# Fitting a nanobody to a Bradyrhizobium UTRA domain

The surface this nanobody covers takes in a short helix, the loop that follows it and several neighboring strands of a UTRA domain-containing protein from Bradyrhizobium. All structures and effects on binding here are computed, and none has been tested experimentally.

Target: PPADRDRLGVKKANKVVAITCRHSADKVPFAVEDRLIDLSSVPDAATADFSREPPGSWLLHHVPWTEAEHTISAIVADDRAAEALAIAVGAPCLVIDRYTWRSARTITAVRLLYPGDSHRLVARFKGG

Starting nanobody: EVQLAESGGGLVEPGGSLRLSCAASGRTISDYRMGWGRQAPGKQRELVATITPAGNTDYVDSVKGRFTISRDNAKNTVYLQMNSLKPEDTAVYYCNAVRYTPHHLFEMSWGQGTQVTVSS

Numbering runs sequentially along each chain, without an antibody scheme. Substitutions are always in the nanobody. Each variant is built on and compared with the reference, the best design so far, initially the starting nanobody.

## 1. P102Y and L105F

In CDR3, P102 grazes target F30, and L105 rests against target I96 and L121. Would P102Y with L105F disrupt binding?

Yes, predicted binding is badly disrupted, and no reliable pose emerges. Either ring may be too bulky for its place against the strands.

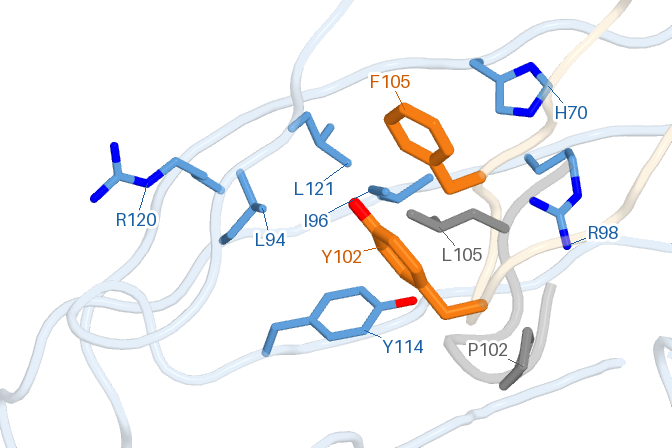
L105F and P102Y overlaid on the reference pose near target I96, Y114 and L121, with old side chains gray, new ones orange and target residues blue. Dashes in these pictures mark polar contacts in a single prediction; a bond that most other predictions lack is treated as absent in the text.

## 2. T52V and A54V

In CDR2, T52 and A54 both hydrogen-bond to the backbone of target H61. T52 also touches target V63 and P64, and A54 touches target H62. Do T52V and A54V make a weaker binder?

Not weaker; much stronger in the prediction, and this becomes the reference. V52 gives up the hydroxyl's bond but packs against target H61, H62 and P64. V54 keeps its backbone bond and contacts both histidines. Added nonpolar packing plausibly outweighs the lost bonds, including those from D58 and Y59 to target S103.

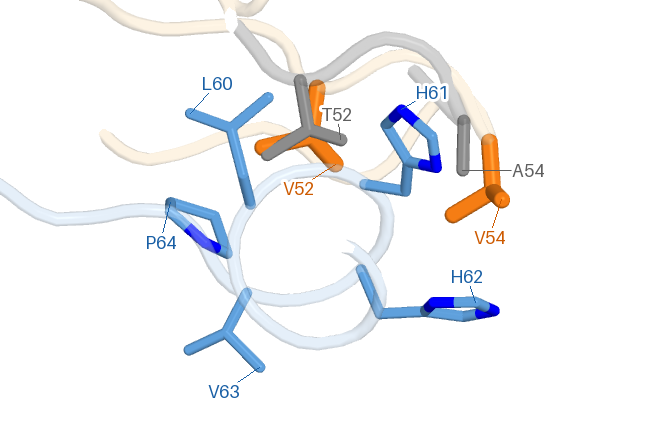
T52V and A54V beside target H61, H62 and P64.

## 3. V52M and V98K

V52 sits against target H61, H62 and P64, while V98 in CDR3 contacts target L60 and W65. Do V52M and V98K leave binding unchanged?

No, predicted binding drops sharply, with no dependable pose. Methionine may be too long, or lysine's charge unwelcome beside nonpolar residues and target R98.

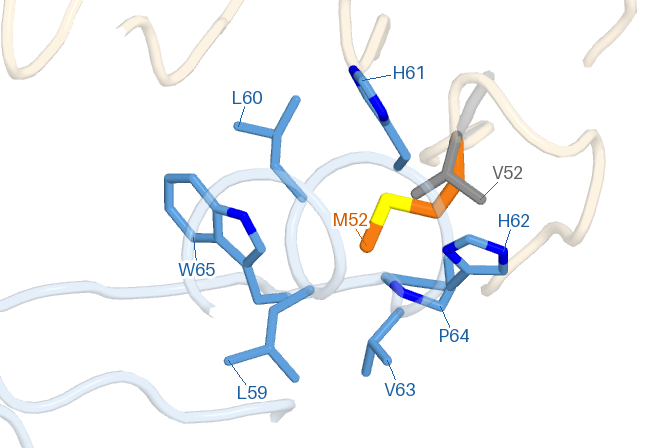
V52M overlaid on the reference pose near target H61, H62 and P64.

## 4. P53G and V98L

P53 in CDR2 leans on target H61, and V98 on target L60 and W65. True or false: P53G with V98L strengthens binding.

False; modeled binding gets much weaker, and the placement is uncertain. Glycine could loosen CDR2, and leucine could crowd a spot that accommodates valine.

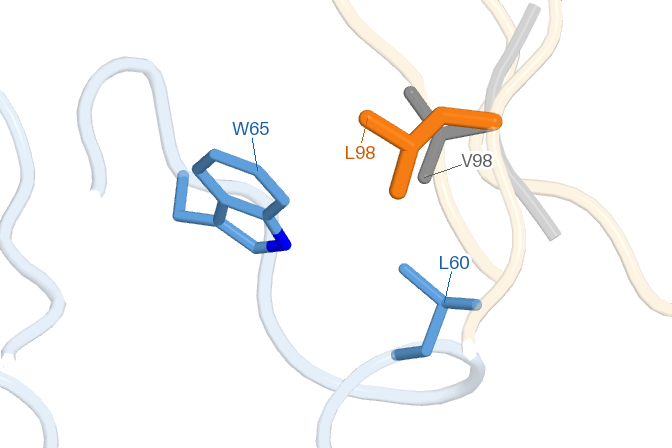
V98L beside target L60 and W65.

## 5. V52F and R99Y

V52 packs at the end of the target's helix, while R99 in CDR3 only brushes target L60. Are V52F and R99Y a help, a hindrance or neither?

A large predicted hindrance, leaving no credible pose. As with methionine, excess size at 52 is a possible cause, though R99Y could contribute.

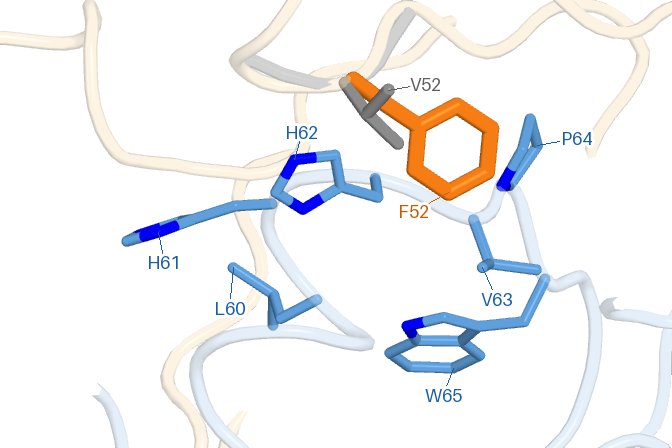
V52F overlaid on the reference pose near target H61, H62 and P64.

## 6. R33F and T50W

R33 in CDR1 contacts target L60 and W65 and hydrogen-bonds to the latter's backbone. T50 in CDR2 lightly touches target P64 and W65. Would R33F with T50W disrupt binding?

Yes, severely, according to the prediction, and no convincing pose is found. Tryptophan may not fit where little threonine sits, but the pair cannot separate the two effects.

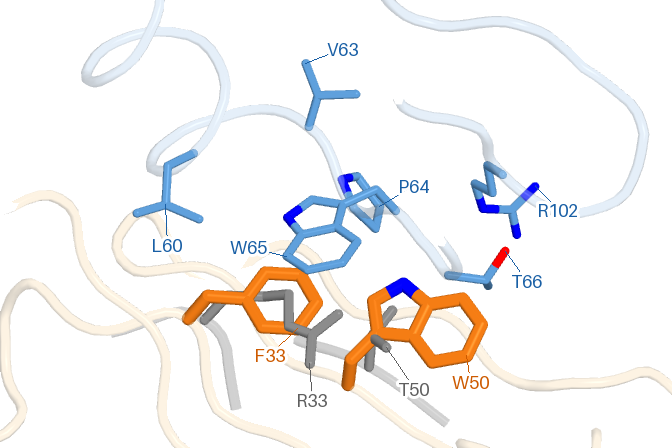
R33F and T50W near target L60, P64 and W65.

## 7. D31W and Y100N

D31 in CDR1 skims target L60 and H61, and Y100 in CDR3 covers target G56 and S57. Do D31W and Y100N weaken the binder?

Yes, it is predicted to be far weaker, without a settled pose. Asparagine probably cannot replace a broad ring against these small residues, and tryptophan may add crowding.

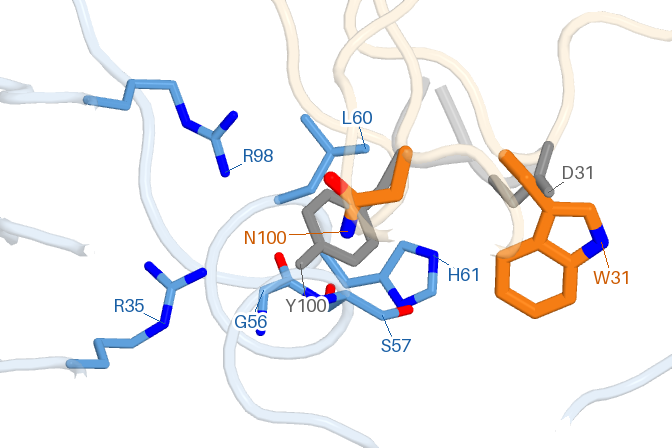
Y100N and D31W near target G56, S57, L60 and H61.

## 8. V52T and F106M

V52 contacts target H61, H62 and P64, and F106 in CDR3 lies against target L60, W65 and R98. Do V52T and F106M leave binding unchanged?

No, computed binding goes down. T52 recovers its bond to the target H61 backbone but loses H62. M106 touches target W65 and H70 while losing L60 and R98, so a flexible chain may fill this space less well than a ring.

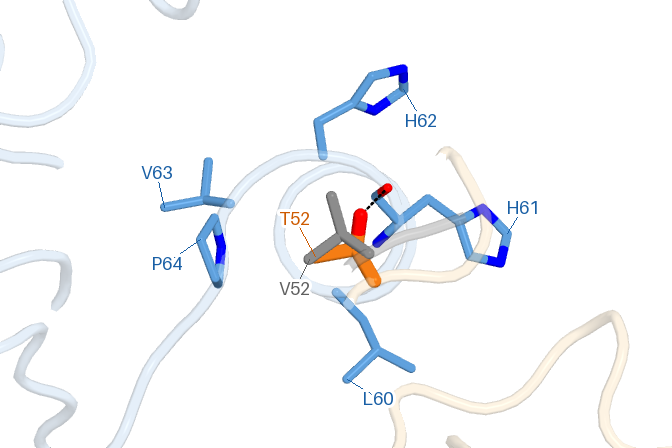
V52T beside target H61, V63 and P64.

## 9. D58A and H104L

D58 in CDR2 contacts target P64 and R102. H104 in CDR3 hydrogen-bonds to target H23 and packs against it and target F30, P54 and L112. True or false: D58A with H104L strengthens binding.

True, predicted binding improves, giving a new reference. A58 retains both contacts. L104 loses the H23 bond and the P54 contact but keeps the other packing and a backbone bond to target R98. Leucine may suit these largely nonpolar neighbors, though either substitution could be responsible. Nanobody T50 also regains a bond to the target W65 backbone, and F106 reaches target H70.

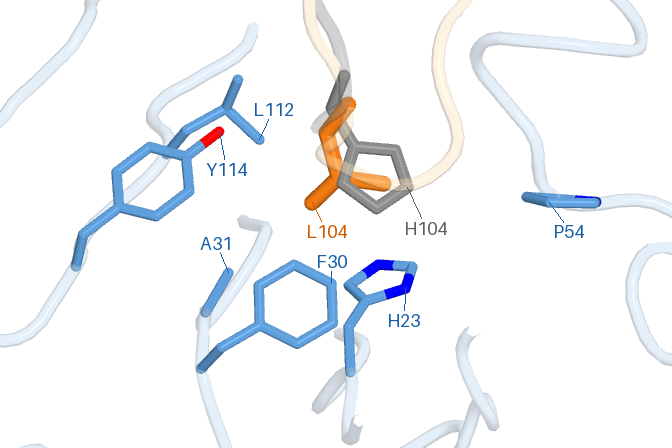
H104L among target H23, F30 and L112.

## 10. L104F and F106L

L104 nestles among target H23, F30 and L112, while F106 spans target L60, W65, H70 and R98. Do L104F and F106L help, hinder or do neither?

They hinder predicted binding. F104 reaches target P54 but loses L112 and the backbone bond to R98, and L106 only grazes target H70 and R98. Shape seems to matter as well as hydrophobicity.

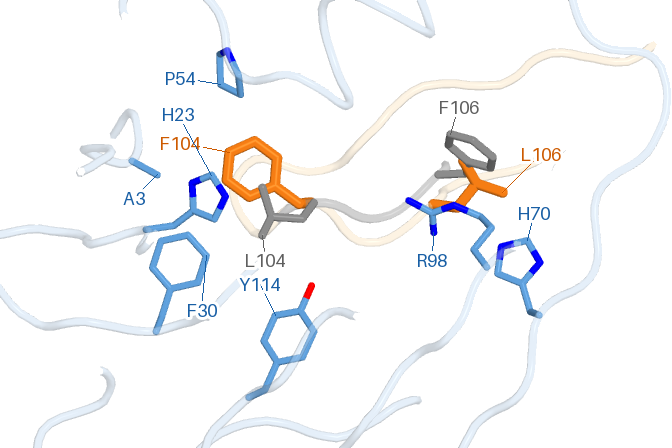
L104F and F106L near target H23, F30, H70 and R98.

## 11. V52W and V54S

V52 contacts target H61 through P64, and V54 rests on target H61 and H62. Would V52W with V54S disrupt binding?

Yes, modeled binding suffers greatly, and no trustworthy pose remains. Tryptophan likely overfills position 52, while serine offers the histidines less nonpolar surface.

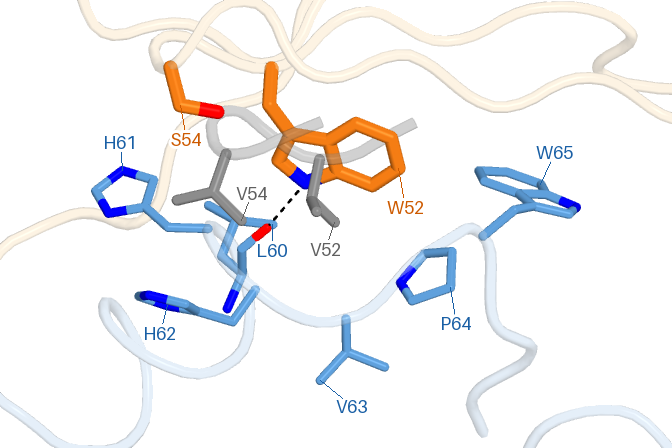
V52W and V54S near target H61, H62 and P64.

## 12. A58I and V98E

A58 touches target P64 and R102, and V98 touches target W65. Is the binder weaker with A58I and V98E?

Yes, weaker in the prediction. Yet I58 adds target T66, and E98 gains a hydrogen bond to target W65 and a salt bridge to target R98. Nanobody F106 meanwhile loses target W65 and H70. That loss, or the cost of burying a charge, may outweigh the gains.

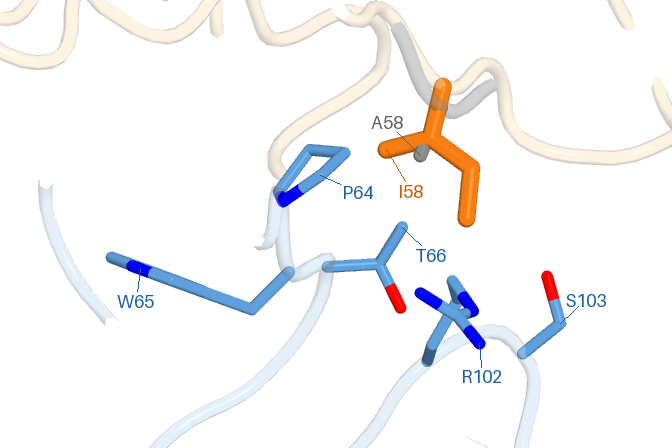
A58I beside target P64, T66 and R102.

## 13. P53Y and Y59N

P53 packs against target H61, and the backbone of Y59 in CDR2 hydrogen-bonds to target S103. Do P53Y and Y59N leave binding unchanged?

No, expected binding falls. Y53 keeps target H61 and adds a backbone bond to it, but neighboring V54 loses its packing there, and N59 scarcely reaches target S103. Proline may help hold CDR2 in shape.

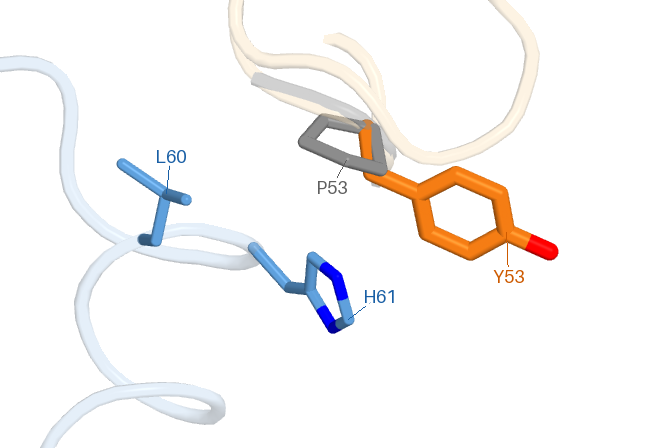
P53Y beside target L60 and H61.

## 14. V52P and Y100R

V52 lies along target H61 through P64, and Y100 lies over target G56 and S57. True or false: V52P with Y100R strengthens binding.

False; predicted binding is far weaker, with no clear pose. Proline may distort CDR2, while arginine removes a ring and brings positive charge near target R35 and R98.

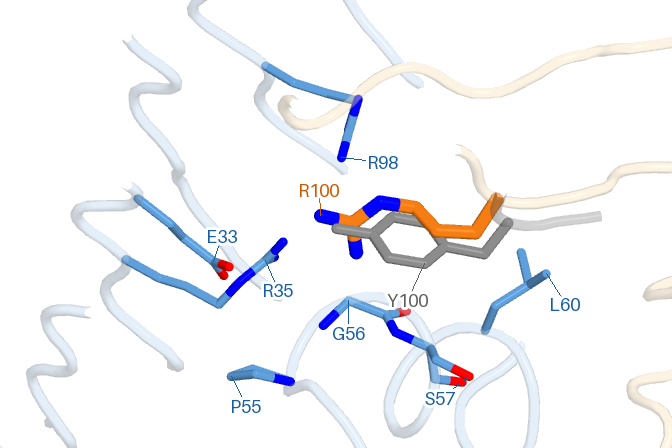
Y100R overlaid on the reference pose near target R35, G56, S57 and R98.

## 15. V52T and L104G

V52 contacts target H61 through P64, and L104 contacts target H23, F30 and L112. What is the verdict on V52T with L104G: help, hindrance or neither?

A major hindrance, as modeled. T52 keeps those contacts and bonds to the target H61 backbone, but G104 makes no lasting contact, and nanobody H103 loses its backbone bond to target Y114. The drop exceeds that of the other V52T variant, suggesting that the side chain at 104 anchors CDR3.

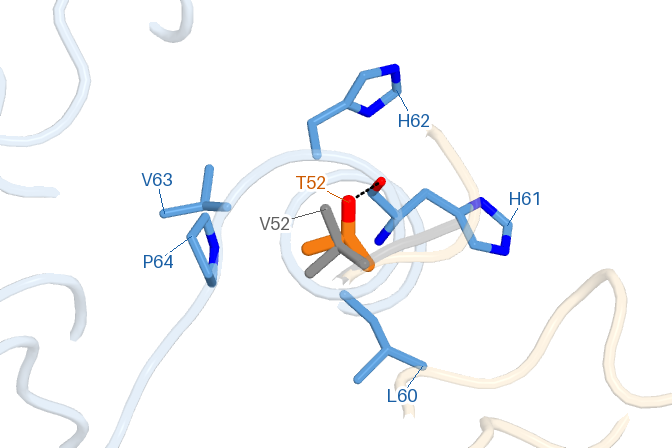
V52T beside target H61, H62, V63 and P64.

## 16. R33F and Y59H

R33 packs against target L60 and W65, and Y59 makes a backbone bond to target S103. Would R33F with Y59H disrupt binding?

No, predicted binding is enhanced, and this variant becomes the reference. F33 keeps both contacts and adds target P64, a plausible fit for a nonpolar ring. H59 hardly touches target S103, so contacts suggest no benefit there. Since R33F is tolerated here, T50W becomes the likelier problem in variant 6.

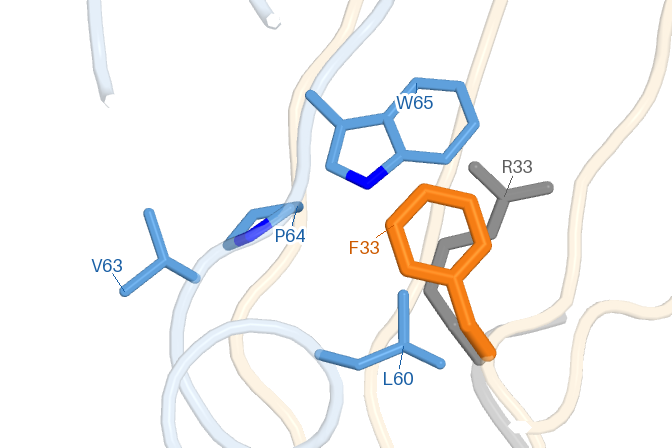
R33F beside target L60, P64 and W65.

## What the predictions favor

The best design carries R33F, T52V, A54V, D58A, Y59H and H104L. It has a confidently modeled interface and is predicted to bind far better than the starting nanobody.

Final nanobody: EVQLAESGGGLVEPGGSLRLSCAASGRTISDYFMGWGRQAPGKQRELVATIVPVGNTAHVDSVKGRFTISRDNAKNTVYLQMNSLKPEDTAVYYCNAVRYTPHLLFEMSWGQGTQVTVSS

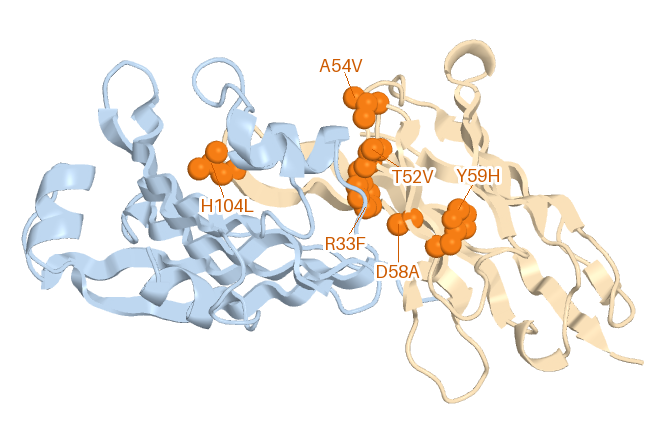
The final complex, with the target pale blue, the nanobody pale orange and side chains that differ from the start as orange spheres.

Because substitutions come in pairs, each position's preference is an inference. Along target H61 through P64, the predictions favor compact valines at nanobody positions 52 and 54, with P53 between them. T50, V54 and N56 supply hydrogen bonds to the target backbone, and alanine suffices at 58.

Around target L60 and W65, they favor phenylalanines at nanobody positions 33 and 106 and valine at 98. Elsewhere in CDR3, Y100 covers target G56 and S57, L104 sits among target H23, F30 and L112, and L105 meets target L121.

The predictions argue against bulk at 50 or 52, proline at 52, charge or extra length at 98, glycine at 104, and losing the rings at 100 or 106. This target appears to reward closely fitted nonpolar side chains supported by backbone hydrogen bonds, while an extra polar contact alone promises little.